The target was the small subunit of exodeoxyribonuclease 7 from a Dehalococcoidia bacterium, part of an enzyme that degrades single-stranded DNA. The sequence modelled may be a single domain of it.

Target sequence: MQEESKTDDEFKDLTFEQALEQLEETVRAMEAGELSLQETTALFERGMRLANYCGDVLSKAELKITQIQTAYGESPEPADAEPF

The site posed a mixed chemical problem. Most of it was helical, with a greasy strip formed by L20, L23, V27, M30, L37, F44, M48 and L58. Around that strip lay acidic residues (E24, E31, E45, E62), a lone basic one (R28), small residues (G47, A51, G55) and polar ones (T40, T41, N52, S59). A binder therefore had to bury hydrophobic surface without stranding charge or crowding the places where the backbones ran close.

The starting binder was a helical minibinder of 93 residues.

Starting sequence: SLEVYRKIIRKEIDELFDEAEEKAPPALRKFARRMKAAAKNLVDNAFKEAAEAIGEDDDDLDEDEKEEVEDELLDDIEKFLDLIEKFVDSLIQ

Structure prediction before any mutation:
């Protein structure tokens, strides 16, 4: 449902692929190493927010898939669970 | 000494990111690894700049001025470690 108005508006219009692209650009800027400490810290914070947004999108997608599988009687193969 | 602090902080960064690399969604693990490398490089550069600001032995800063440079560095590093911790916490939820 509708959240409070304090969600991060910067990313709300981004698709997952667009957010990953921005995360890639942000990481490349940090890797270039030509920025001040303050500038690099700001990019790191942005990268953290982008990665968090991407993780949230993935978590919500995973939850929806699980709900569909439960509703239709399909079960994941337990023997195929492997840590990564 | 600055070198001792640098090594301790790099190790703490490694430990913080170990949890993210283990528990993050697979699609994001390579970004966590790259951000870890960037964080360690940032710390190295920050300590290098502080060492240069204190000067070689011939800069003649007094002890209070050297301590102030070190205190500012460590304060900035602490804030940065707080950002990393928040990142790891948000990514593994």
């Amino acid at each position: 449902m509708q959240e409070e108005s304090k969600t991060d508006d910067e990313f709300k219009d981004l698709t997952f692929e667009q957010a990953l692209e921005q995360l890639e650009e942000t990481v490349r800027a940090m890797e270039a190493g030509e920025l001040s400490l303050q500038e690099t810290t700001a990019l790191f914070e942005r990268g953290m927010r982008l990665a968090n947004y991407c993780g949230d999108v993935l978590s919500k997608a995973e939850l929806k898939i699980t709900q569909i599988q439960t509703a239709y009687g399909e079960s994941p193969e337990p023997a195929d669970a492997e840590p990564f | 000494s600055l070198e001792v602090y640098r090594k301790i902080i790099r190790k703490e960064i490694d430990e913080l990111f170990d949890e993210a690399e283990e528990k993050a969604p697979p699609a994001l693990r390579k970004f966590a690894r790259r951000m870890k490398a960037a964080a360690k490089n940032l710390v190295d550069n920050a300590f290098k700049e502080a060492a240069e600001a204190i000067g070689e032995d011939d800069d003649d800063l007094d002890e209070d001025e050297k301590e102030e440079v070190e205190d500012e560095l460590l304060d900035d590093i602490e804030k940065f470690l707080d950002l990393i911790e928040k990142f790891v916490d948000s990514l593994i939820q």

Its second helix supplied F31, M35, A39 and L42 to the greasy strip, and R34 to the acidic pair E24 and E31. Its third helix added F80, L83, I84, F87, S90 and L91, while F17 on the first helix met F44. Complex structures and outcomes alike were computed, not measured, so every verdict below is a prediction. Each round was compared with the running best.

The first round combined L42A, I77V and S90A. On the binder's second helix, L42 had rested on the target's L37 and T40; on the third, I77 had made no steady contact and S90 had hydrogen-bonded to N52. Predicted affinity was higher, and all three substitutions were carried forward. A42 kept T40, V77 grazed L37, and A90 lay against A51 and N52, while F31 and M35 both gained V27. Smaller side chains may have allowed a closer fit, though the three effects cannot be separated.

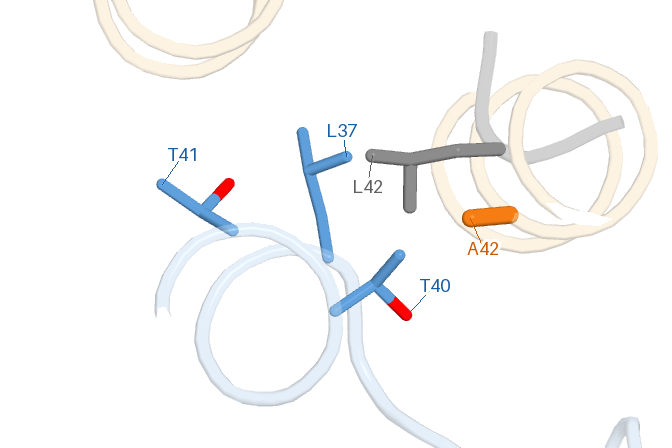
L42A in close-up, with the old side chain in gray, the new one in orange and target residues L37, T40 and T41 in blue. Throughout, dashed lines are the polar contacts of just the one model drawn; the text counts only contacts that most of the models share.

The next round made one substitution, L83D, on the third helix, where L83 lay against the target's T41 and E45. It was predicted to be damaging, and L83 was retained. D83 sat near E45, a residue of the same charge, and repulsion between the two, along with the loss of a greasy side chain, probably explains the decline.

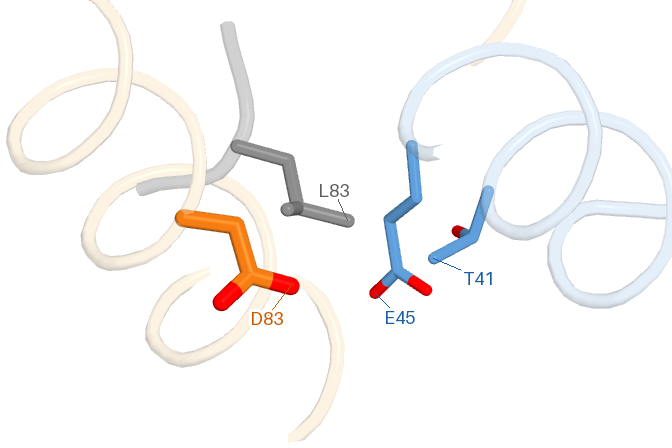
L83D in close-up, with target residues T41 and E45.

A42L was then paired with Q93L. A42 had touched T40, and Q93, in the loop after the third helix, had used its side chain to hydrogen-bond to the backbone of N52 while resting on G55. Predicted binding was greatly reduced, with no reliable docked arrangement from which to read new contacts, and both substitutions were dropped. Leucine at 93 could not have replaced the hydrogen bond, but the pair does not show which change mattered more.

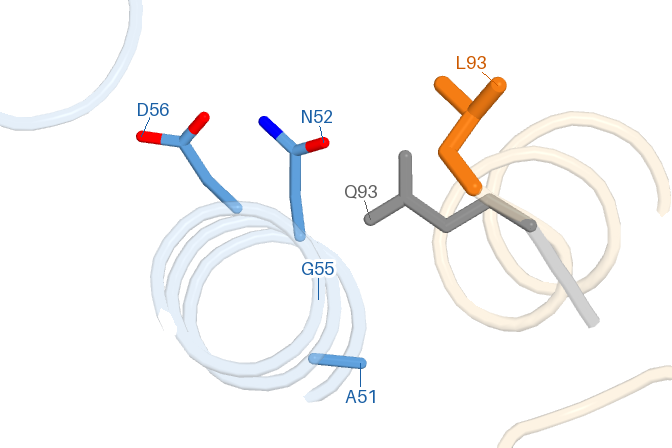
Q93L in close-up, with target residues A51, N52, G55 and D56.

Position 42 changed again in A42I, together with L91E. Beforehand, A42 met T40 and L91 only grazed A51. Predicted affinity was lower, and the running best stood. I42 reached L37, T40 and F44, but the binder shifted, and F80 lost its contacts with L37 and T40. The bulkier side chain may have crowded this spot, although the new charge at 91, now near N52, could also have contributed.

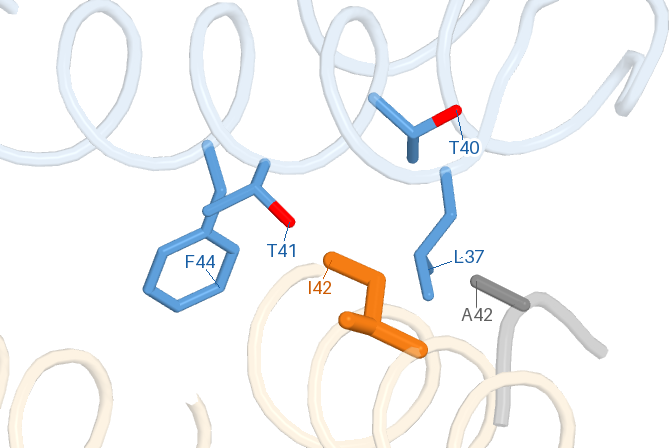
A42I in close-up, with target residues L37, T40, T41 and F44.

P25R altered the loop between the first and second helices, where P25 had rested on the target's L58. This single substitution was predicted to be advantageous and joined the running best. R25 kept L58, added G55 and formed a hydrogen bond to S59. A long, polar side chain could likely serve the greasy and polar parts of this edge at once.

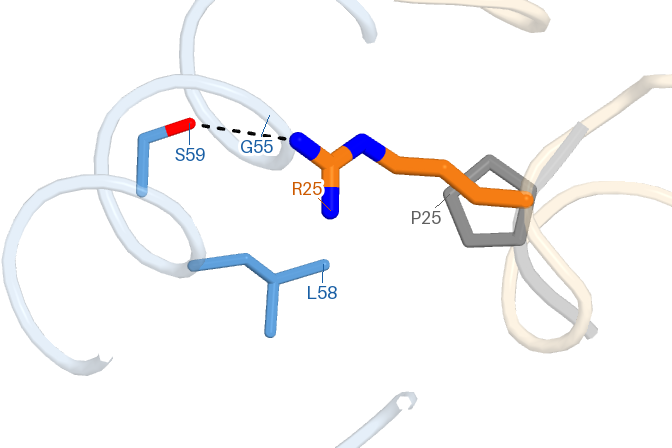
P25R in close-up, with target residues G55, L58 and S59.

One residue further on, at the start of the second helix, came P26R. P26 had no steady contact with the target. Even so, predicted binding was greatly reduced, and the proline was kept. R26 found no partner either, yet the whole pose moved: F17 lost F44, A90 lost A51, and the binder's E21 came close to the like-charged E62. The contacts of residue 26 itself do not explain so large an effect.

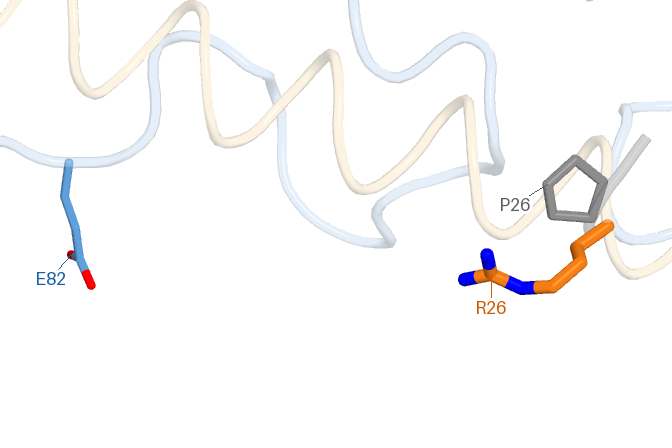
P26R in close-up, with target residue E82.

F31L, L91V and Q93N were tried together. F31 had covered L20, L23, E24 and V27 from the second helix, whereas L91 and Q93 had only light contact with A51 and N52. Predicted binding was essentially unchanged, and none of the three was adopted. L31 held on to all but L20, V91 still touched A51, and N93 moved to S59. Leucine is also greasy, which probably let it cover most of the same patch.

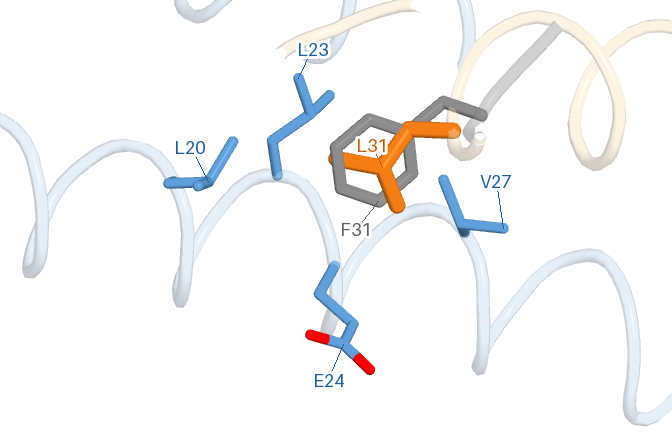
F31L in close-up, with target residues L20, L23, E24 and V27.

R34I was combined with L91F. From the middle of the second helix, R34 formed salt bridges with E24 and E31 and lay against V27, despite the nearby like charge of R28; L91 lightly touched A51. The pair was predicted to be severely damaging and was rejected, with no dependable pose to examine. Isoleucine cannot pair with the two glutamates, a likely cause, although the larger ring at 91 was not tested separately.

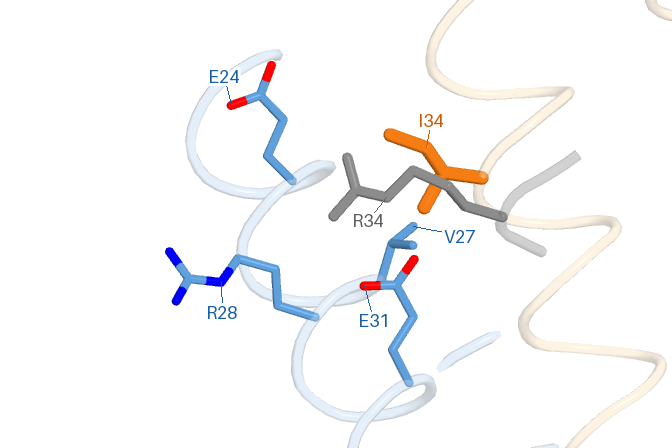
R34I in close-up, with target residues E24, V27, R28 and E31.

The same arginine was replaced in R34F, this time alongside Q93E. R34 still bridged E24 and E31, and Q93 lay lightly on N52. Predicted affinity was again far lower, no trustworthy interface emerged, and the running best did not change. Phenylalanine is greasy enough for V27 but offers the glutamates no positive charge. The added negative charge at 93 leaves some doubt about the cause.

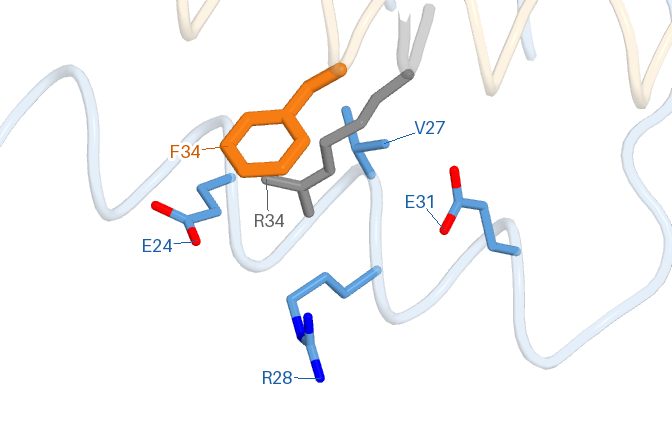
R34F in close-up, with target residues E24, V27, R28 and E31.

L83A and I92M followed, both on the third helix. L83 had rested on T41 and E45, while I92 had not touched the target. Predicted affinity was higher, and both were carried forward. A83 made only light contact with T41, F44 and E45, M92 touched nothing, and L28 gained A51. Trimming the side chain beside E45 may have eased the fit, but I92M was never tested alone.

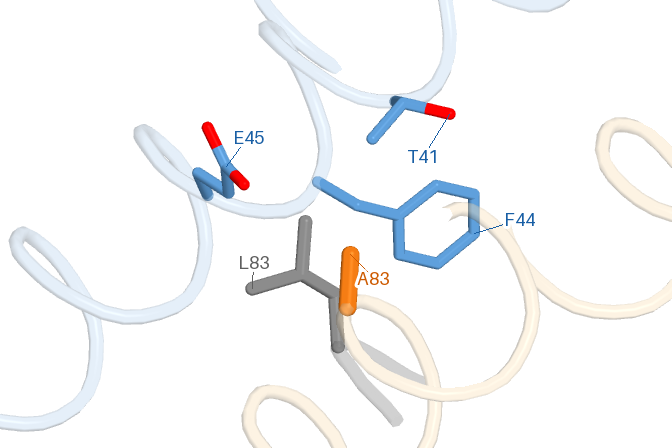
L83A in close-up, with target residues T41, F44 and E45.

N45K, I84V and Q93N were then made together. N45, on the second helix, had lightly touched G33; I84 had lain against F44, and Q93 near N52. Predicted binding was about the same, so the running best was retained. K45 used its side chain to hydrogen-bond to the backbone of L35, V84 kept F44, and N93 stayed by N52, but F17 lost F44. That loss may have offset the new hydrogen bond.

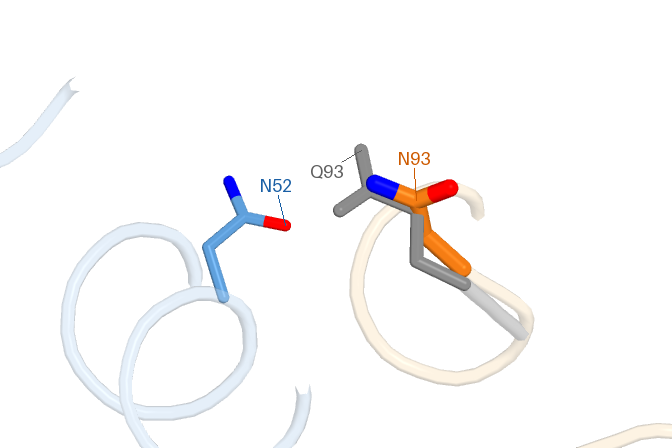
Q93N in close-up, with target residue N52.

Another round joined P26K, R34F and K86S. P26 now rested on the target's D80, R34 held its salt bridges with E24 and E31, and K86 on the third helix lay along M48. Predicted binding was greatly reduced, and all three were discarded. No reliable pose remained to show new contacts. Loss of the positive charge at 34 is again a plausible cause, but the other two changes cloud the attribution.

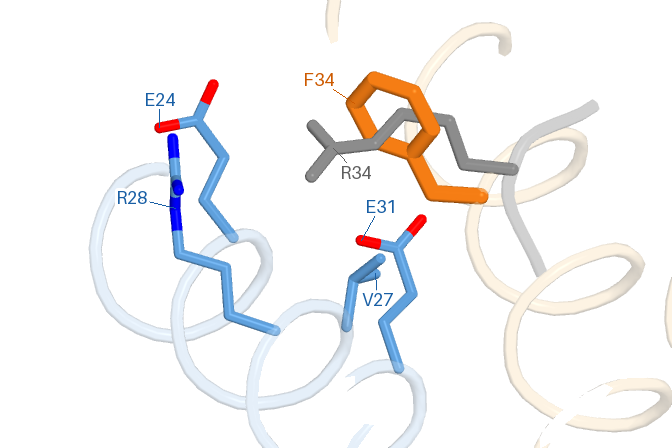
R34F in close-up, with target residues E24, V27, R28 and E31.

E85R and K86A changed neighboring residues on the third helix. E85 had no steady target contact, and K86 lay along M48. The pair was predicted to be tolerated, with no real gain, and was not adopted. R85 still met nothing, and A86 kept only a light touch on M48. The lysine's contact with M48 therefore seems to have contributed little.

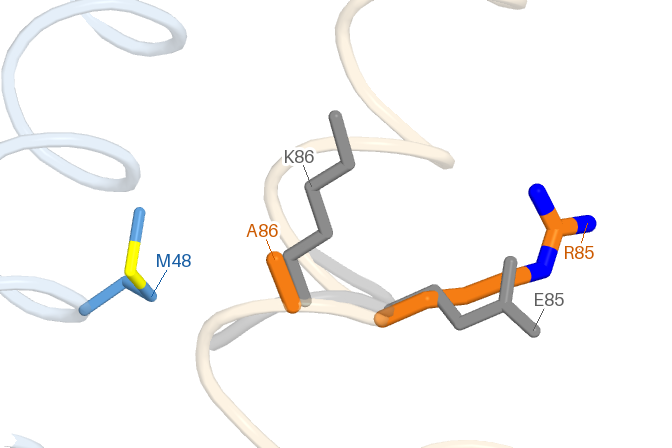
E85R and K86A in close-up, with target residue M48.

D58G fell in the loop between the second and third helices, where D58 was away from the target. Predicted affinity was unchanged, and D58 stayed. G58 made no contact either, which fits a position outside the interface.

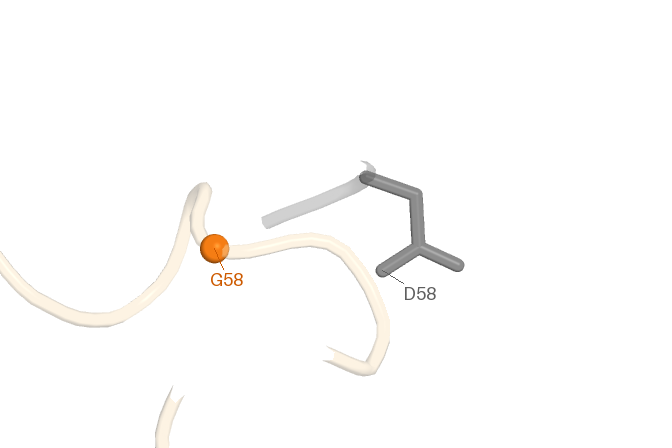
D58G in close-up, with the old binder laid onto the new pose and no target residue near enough to be drawn.

K86A returned with Q93N in place of E85R. K86 again lay along M48, and Q93 lightly touched N52. Predicted binding did not move appreciably, and the running best remained. A86 and N93 kept weaker or similar contacts with the same residues. Asparagine, like glutamine, carries a polar amide, which may be why the exchange mattered so little.

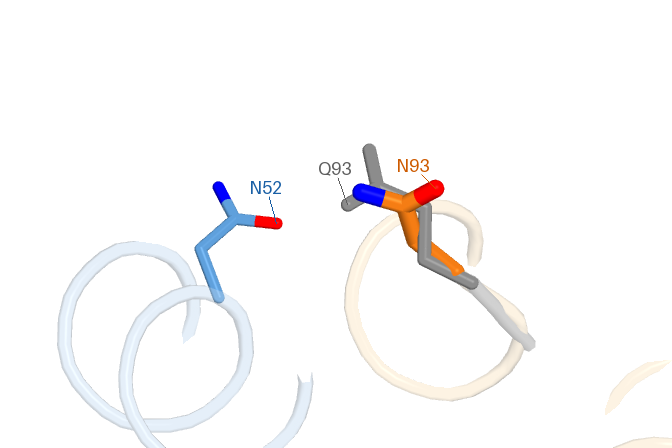
Q93N in close-up, with target residue N52.

A39G was paired with L74E. A39 had rested on F44 from the second helix, and L74 on the third had no steady target contact. The two were predicted to be tolerated together, but brought no improvement and were left out. G39 only grazed F44, while the binder's D76 gained L37. The small contact lost at 39 was probably minor beside the other side chains around F44.

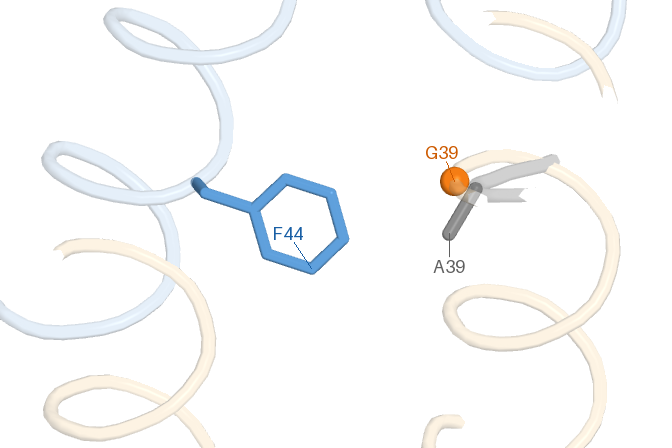
A39G in close-up, with target residue F44.

N45K and Q93N were also tried without I84V. N45 had a light contact with G33, and Q93 with N52. Predicted binding was unchanged, and neither was carried forward. K45 spread lightly over G33, E34, L35 and S36, and N93 formed a hydrogen bond to N52. These contacts at the rim apparently added little.

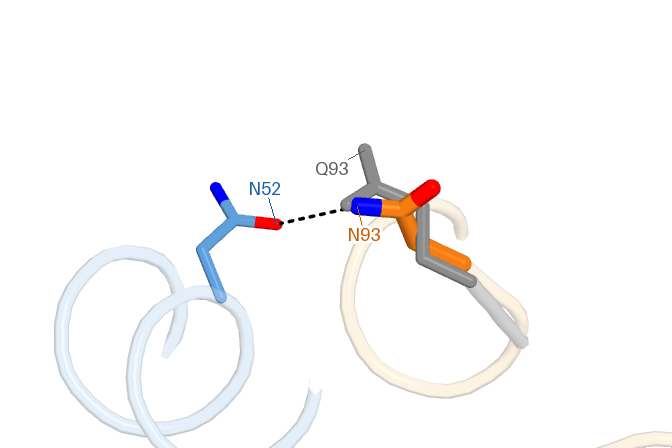
Q93N in close-up, with target residue N52.

The overall best was thus the running best left by L83A and I92M, carrying L42A, I77V, S90A, P25R, L83A and I92M. Its predicted affinity was far higher than that of the starting design.

Final sequence: SLEVYRKIIRKEIDELFDEAEEKARPALRKFARRMKAAAKNAVDNAFKEAAEAIGEDDDDLDEDEKEEVEDELLDDVEKFLDAIEKFVDALMQ

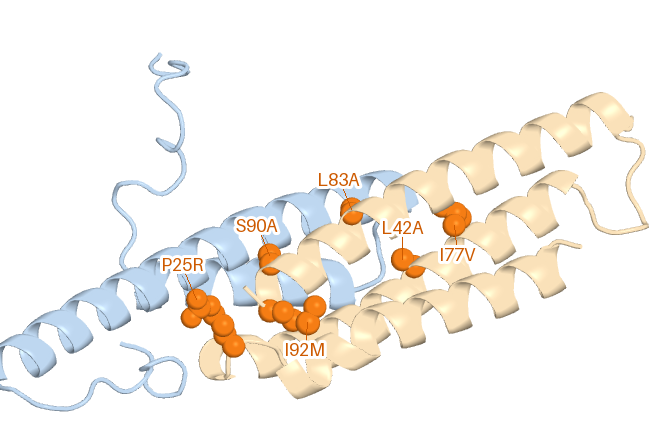
The whole final complex, with the target in pale blue, the binder in pale orange and the side chains that differ from the start as orange spheres.

In the final model, the target's greasy strip was covered by F31 and M35 from the second helix and by F80, I84 and F87 from the third, with F17 adding contact at F44. The predictions favored keeping this surface hydrophobic, though not every side chain had to be exact: F31L and I84V were tolerated within their combinations. M35, F80 and F87 were never varied, so their importance is inferred from contacts alone.

The acidic pair E24 and E31 appeared to want a positive charge, supplied by R34. All three combinations that replaced it with a greasy residue fared far worse, though never in isolation. At the edge formed by G55, L58, S59 and D80, a long, basic side chain was favored: P25R helped by itself, and in the final model R25 also formed a salt bridge with D80. The neighboring P26 was best left alone, since P26R was strongly damaging on its own.

Near T40, the predictions leaned toward a small residue at position 42, as both returns to a larger one came in losing pairs. Beside E45, an acidic residue at 83 was to be avoided, while alanine was favored in company with I92M. At position 93, near N52, glutamine and asparagine served about equally well; leucine and glutamate appeared only in combinations that failed badly, so caution is warranted there. Changes at the rim or away from the target, such as N45K and D58G, offered little predicted return.